# Fitting a nanobody to a carrier domain

A serine sits at the start of a helix, in the motif where carrier domains typically receive their phosphopantetheine arm. It belongs to our target, a carrier domain-containing protein from Nocardioidaceae.

Target sequence: MTIDTTEATLDRVGEAITDVIGPDHSAGTLTADTLLFGSLPELDSLALVELITVLEDRFGFEMDEDDINAEVFESVGSLAEYVGAQLG

Starting nanobody: EVQLQASGGGLVQAGGSLRLSCAASRSIKWVISRGWYRQAPGKQRELVASIRILGRTNYPDSVKGRFAISRDNAENTVYLQMNSLKPEDTAVYYCNTETIIGEEFWGQGTQVTVSS

Structures and outcomes here are all computed, with each effect judged by a predicted interface score rather than measured. Numbering runs sequentially along each chain, not by an antibody scheme. Every trial mutates the parent, the best nanobody so far.

## The rim and the CDR3 patch

What follows from I to L at position 28 (CDR1) and G to D at position 55 (CDR2), where the old residues graze target S45 and E65, respectively? The calculation sees little difference, and the parent stays. Both replacements remain just as peripheral.

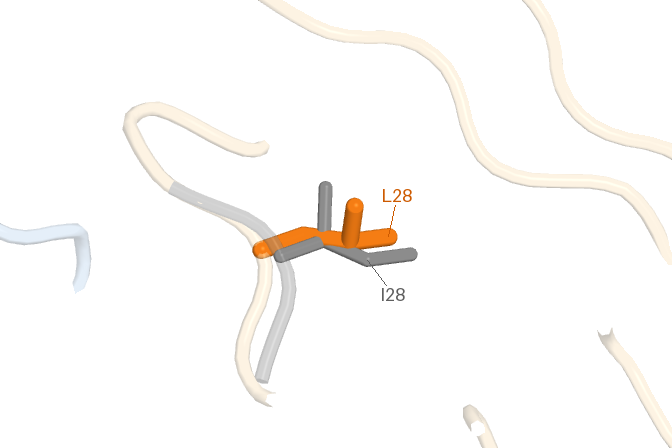
I to L at position 28, with no target residue near enough to draw; close-ups show old side chains gray, new ones orange and target residues blue. The close-ups each come from a single predicted structure, whose polar contacts are dashed; the discussion ignores those that don't recur across predictions.

Binder R56 leans on target E65, while I100 in CDR3 lies against target F37, I68, N69 and F73. What about R to E at position 56 with I to W at position 100? The pair is strongly disfavored by the calculation, and no reliable pose emerges. Charge repulsion or crowding could be responsible.

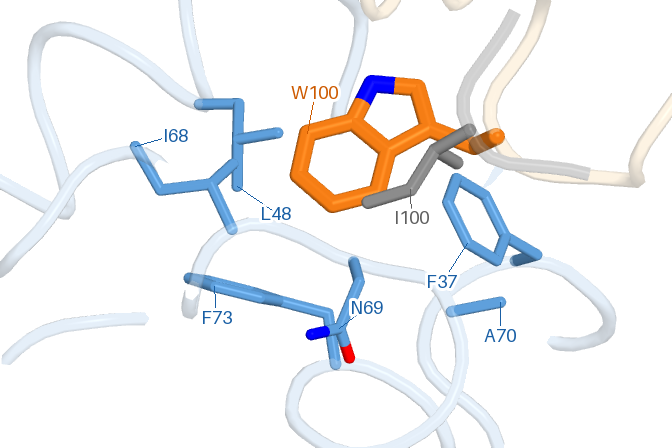
I to W at position 100, among target F37, I68, N69 and F73.

## Around S45 and E65

Binder W30 rests on target F37, and both it and V31 make backbone hydrogen bonds to target S45. How do W to Y at position 30 and V to T at position 31 fare? They tie with the parent, which remains. The backbone bonds persist, and tyrosine adds target L43 and D44 without evident benefit.

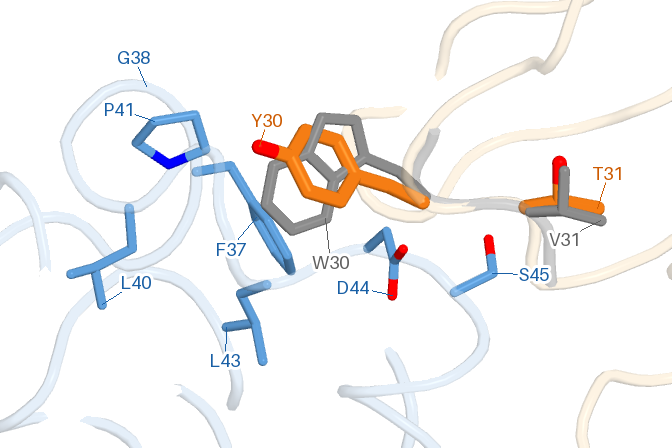
W to Y at position 30 and V to T at position 31, near target F37, L43, D44 and S45.

What if R to G at position 56 removes a side chain that lies against target E65? The score hardly moves, so the parent stands. Glycine scarcely reaches E65, suggesting that this packing is dispensable.

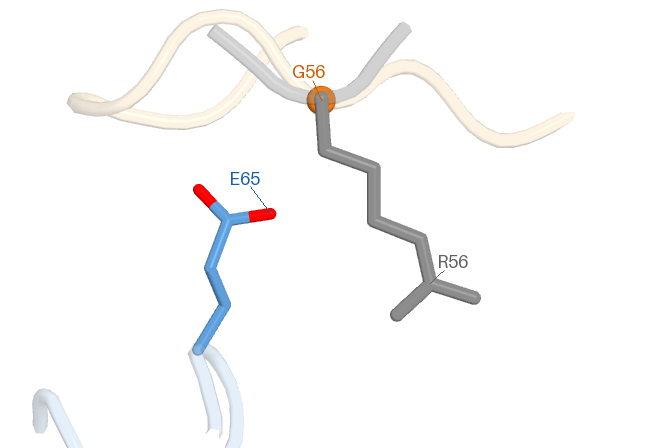
R to G at position 56, beside target E65.

Binder S27 has no lasting contact, and V31 bonds to target S45 through its backbone. What comes of S to G at position 27 with V to A at position 31? This design outperforms in silico and becomes the parent. Contacts at both positions are unchanged and leave the gain unexplained.

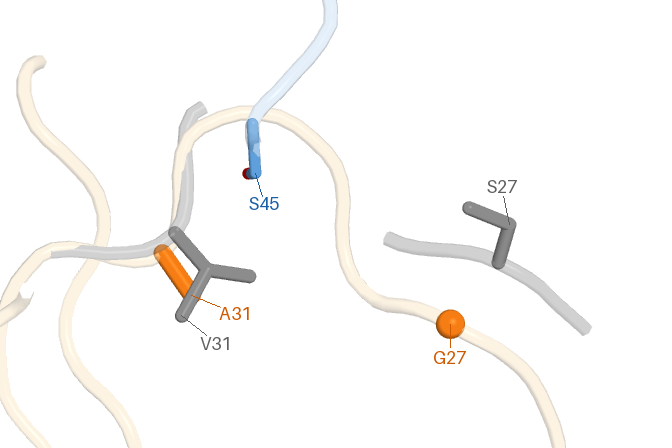
S to G at position 27 and V to A at position 31, with target S45.

## The F37 loop and its neighbors

Binder K29 hydrogen-bonds to the backbone of target P41. L54 touches target V49, I52, E65 and I68, with a backbone bond to E65. How does K to R at position 29 work with L to F at position 54? It is inferior by the score and is dropped. Arginine bonds to the backbone of target L36, F37, L40 and L43, but binder positions 31, 54 and 55 lose their backbone bonds. The bulkier pair may shift the nanobody's seating.

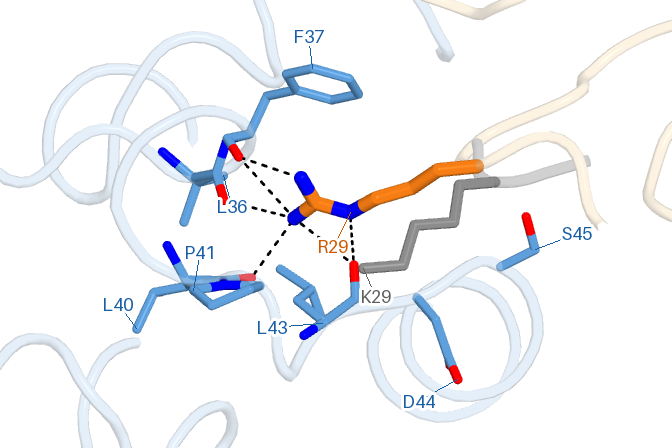
K to R at position 29, near target L36, F37, L40, P41 and L43.

And K to Y at position 29, again replacing the lysine bonded to target P41, with R to D at position 34, which has no stable contact? The pair is computed to be favorable and is kept. Tyrosine lies on target F37 and D44 and bonds to the backbone of G38 and L40, while binder D34 stays clear. The ring may suit this loop, though the charge reversal could also contribute.

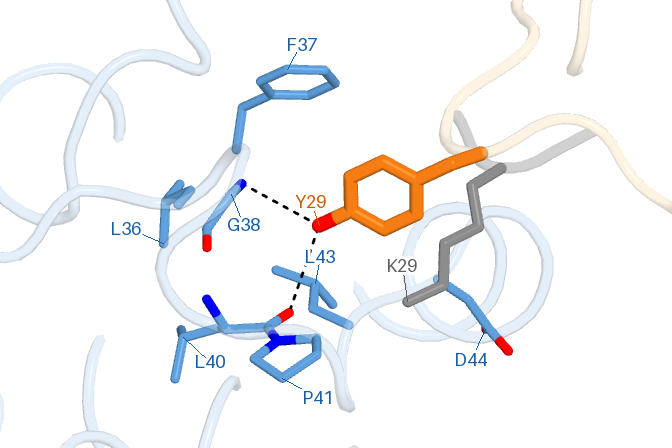
K to Y at position 29, near target F37, G38, L40 and D44.

Binder W30 now spreads over target L36, F37, L43, D44, L48 and F73. R52 bonds to the backbone of target E65, R56 leans on E65, and I101 touches target F37. What happens with W to L at position 30, R to G at position 52, R to K at position 56 and I to F at position 101? The set is superior by the score and carries forward. L30 covers less, G52 almost leaves E65, and Y29 loses its hold on target F37, G38 and L40. However, K56 adds a backbone bond to E65, and F101 sets a ring against F37. Fit may matter more than contact area, but no mutation can be credited alone.

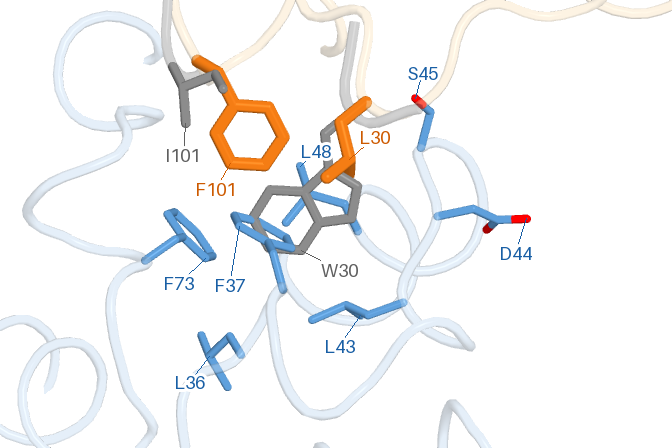
W to L at position 30 and I to F at position 101, around target F37, D44 and S45.

## The E65 side

Binder G52 skims target E65, L54 and K56 make backbone bonds to it, and F101 meets target F37. What of G to Q at position 52, L to I at position 54, K to R at position 56 and F to Y at position 101? The combination underperforms in silico and is discarded. Q52 touches E65 and R56 forms a salt bridge with target E62, but the backbone bonds from positions 54 to 56 to E65 vanish. I54 also leaves target V49, and Y101 trades F37 for A70. Those losses probably outweigh the additions.

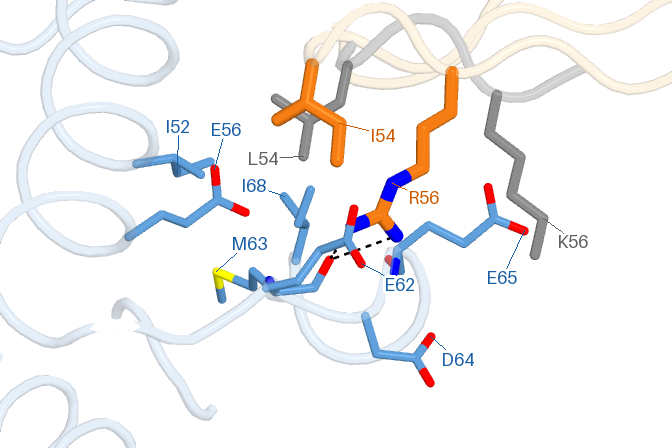
L to I at position 54 and K to R at position 56, near target I52, E62, E65 and I68.

With G52 still skimming target E65 and F101 on target F37, what does restoring the originals do, G to R at position 52 and F to I at position 101? It is computed to be strongly unfavorable, so neither is kept. Arginine regains its bond to E65 and isoleucine still meets F37, but binder G55 loses its backbone bond to E65. That bond also disappeared alongside Q52, hinting that a side chain here disturbs CDR2.

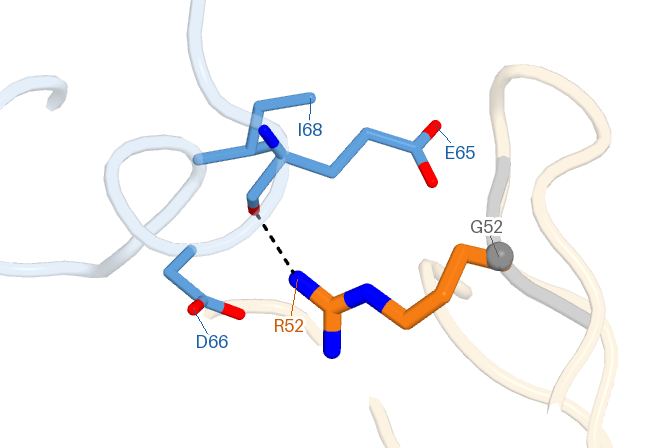
G to R at position 52, near target E65, D66 and I68.

Binder I53 sits against target L48, V49 and I68, while S33 and N58 make no consistent contact. What results from S to R at position 33, I to L at position 53 and N to T at position 58? The calculation favors the trio, making it the parent. R33 and T58 stay off the target. L53 keeps the hydrophobic contacts and adds a backbone bond to target E65, perhaps because branching farther from the backbone lets it settle.

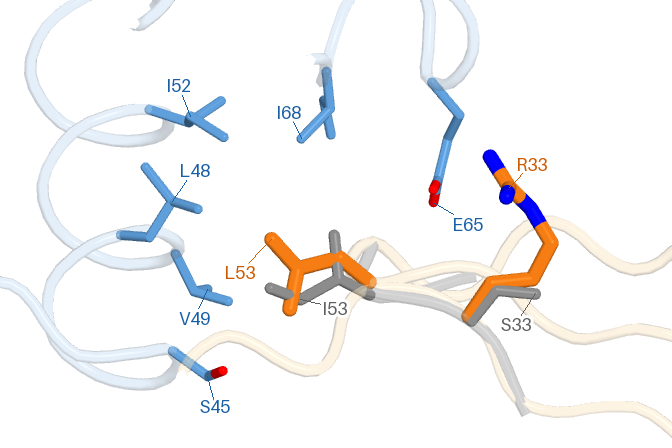
I to L at position 53 and S to R at position 33, with target L48, V49, E65 and I68.

## CDR1 at the loop

Binder L30 touches target F37 and D44 and has a backbone bond to S45, while I32 brushes target L48 and I68. How about L to Y at position 30 with I to M at position 32? The pair underperforms badly in silico and is set aside. Y30 bonds to the backbone of target G38 but loses S45, and binder L54 slips off target V49. Tyrosine was tolerated earlier, so methionine or the changed surroundings may be responsible.

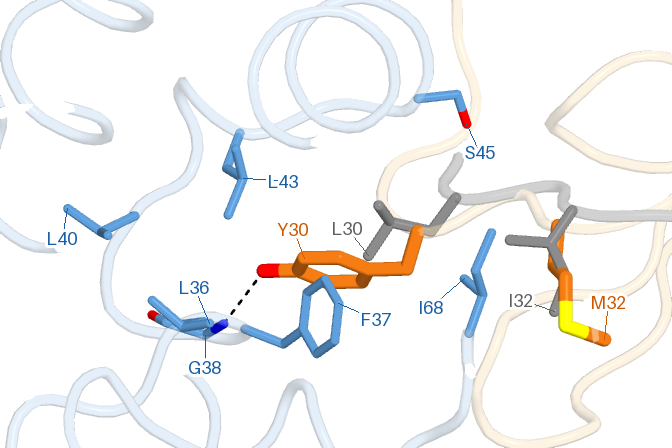
L to Y at position 30 and I to M at position 32, near target F37, G38, S45 and I68.

What does L to R at position 30 do alone, replacing that same leucine on target F37 and D44? It is favored by the calculation and retained. Arginine keeps F37 and the S45 bond, and adds hydrogen bonds to the backbone of target F37, L40 and L43. Binder Y29 also gains a bond to target P41. The guanidinium group likely suits the loop's exposed carbonyl oxygens.

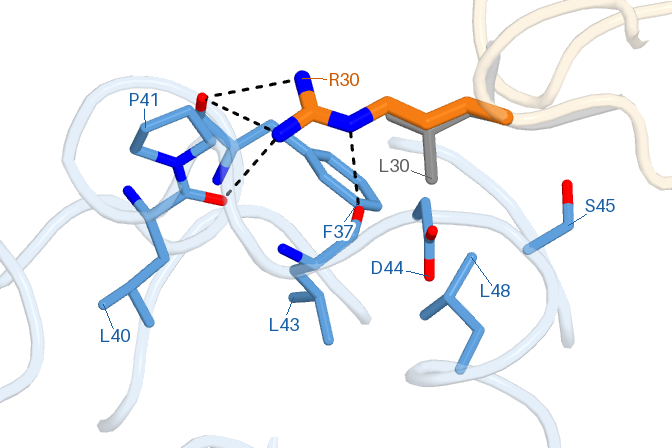
L to R at position 30, near target F37, L40, L43 and S45.

## The hydrophobic patch between the helices

Binder Y29 and R30 hold the target's F37 loop, A31 bonds to target S45, and L53 contacts target S45, L48, V49 and I68. What follows Y to A at position 29, R to K at position 30, A to I at position 31 and L to N at position 53? The design is far inferior by the score, has no dependable pose and is abandoned. Weaker loop bonding and a polar residue in a greasy patch are plausible causes.

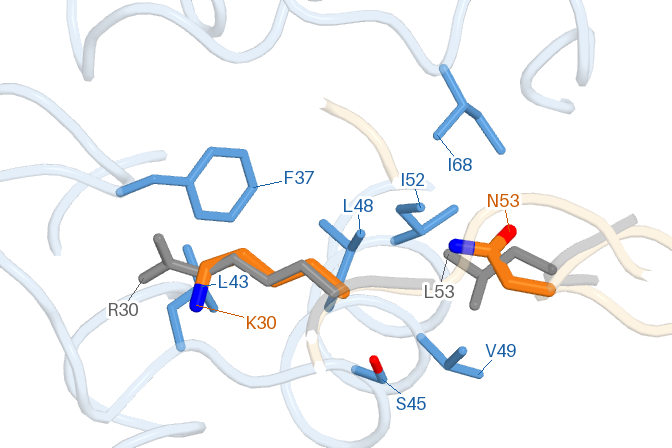
R to K at position 30 and L to N at position 53, near target F37, L48, V49 and I68.

Binder Y29 bonds to target P41, R33 grazes target E65, L53 fills the patch, and F101 touches target F37 and A70. What about Y to F at position 29, R to S at position 33, L to V at position 53 and F to Y at position 101? The calculation heavily disfavors them, and the parent holds. F29, lacking a hydroxyl, loses P41, and S33 makes no steady contact. V53 reaches only target V49, Y101 leaves A70, and binder I100 loses target F73. Valine may be too short, though it is not tested alone.

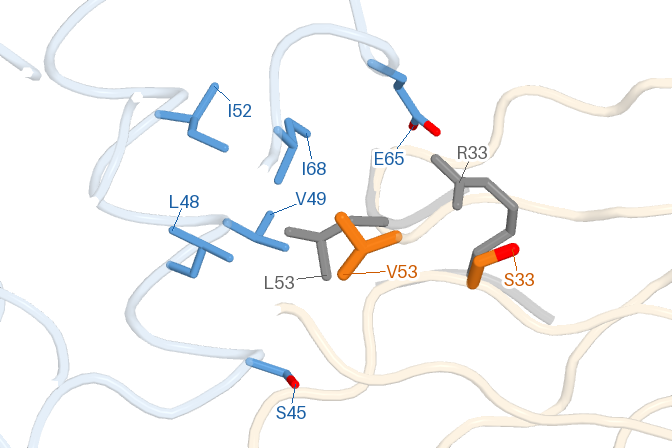
L to V at position 53 and R to S at position 33, with target L48, V49, E65 and I68.

How does L to W at position 53 fare alone, replacing the leucine on target S45, L48, V49 and I68? It is computed to be markedly unfavorable and is not kept. Tryptophan touches S45, L46 and V49, giving up L48, I68 and the backbone bond to E65. The ring appears too large for the patch.

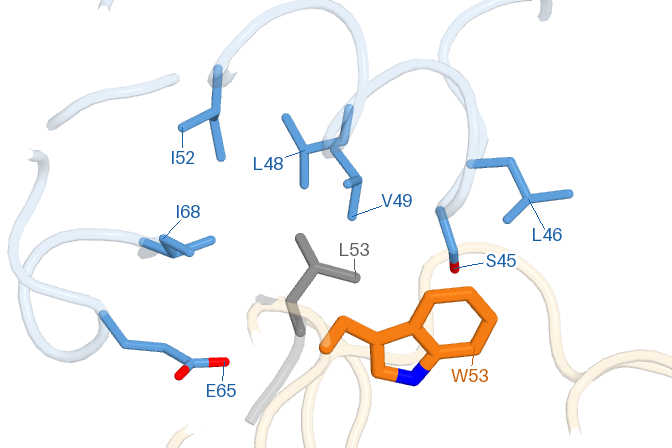
L to W at position 53, among target S45, L46, L48, V49 and I68.

## What the target asks of a binder

The best design comes from the trial of L to R at position 30, and it far outperforms the starting nanobody in silico.

Final nanobody: EVQLQASGGGLVQAGGSLRLSCAASRGIYRAIRDGWYRQAPGKQRELVASIGLLGKTTYPDSVKGRFAISRDNAENTVYLQMNSLKPEDTAVYYCNTETIFGEEFWGQGTQVTVSS

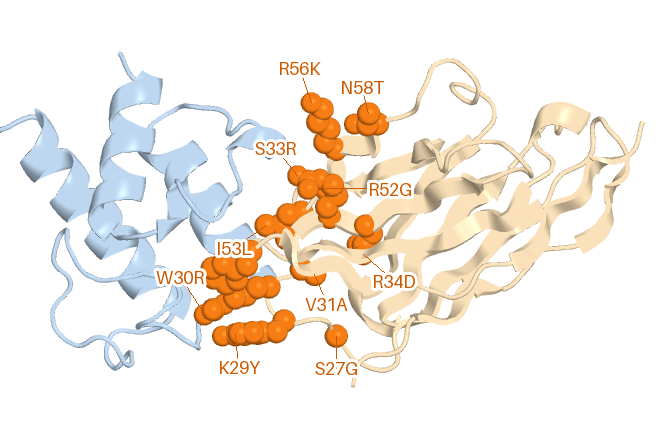
The final complex, with the target pale blue, the binder pale orange and side chains that differ from the start as orange spheres.

The predictions favor arginine at binder position 30, donating hydrogen bonds to the backbone of the target's F37 loop. Tyrosine at 29 and alanine at 31 flank it, with backbone bonds from 30 and 31 to target S45. Leucines at 53 and 54 cover the hydrophobic surface of target L48, V49, I52 and I68, while the backbone of positions 53 to 56 holds target E65. I100 and F101 close around target F37.

The clearest thing to avoid is tryptophan at 53. Smaller or polar residues there, substitutes for L54, I100 or F101, and a side chain restored at 52 also accompany poorer predictions, though only in combinations. Extra side-chain contacts tend not to pay when they cost the backbone bonds to S45 and E65.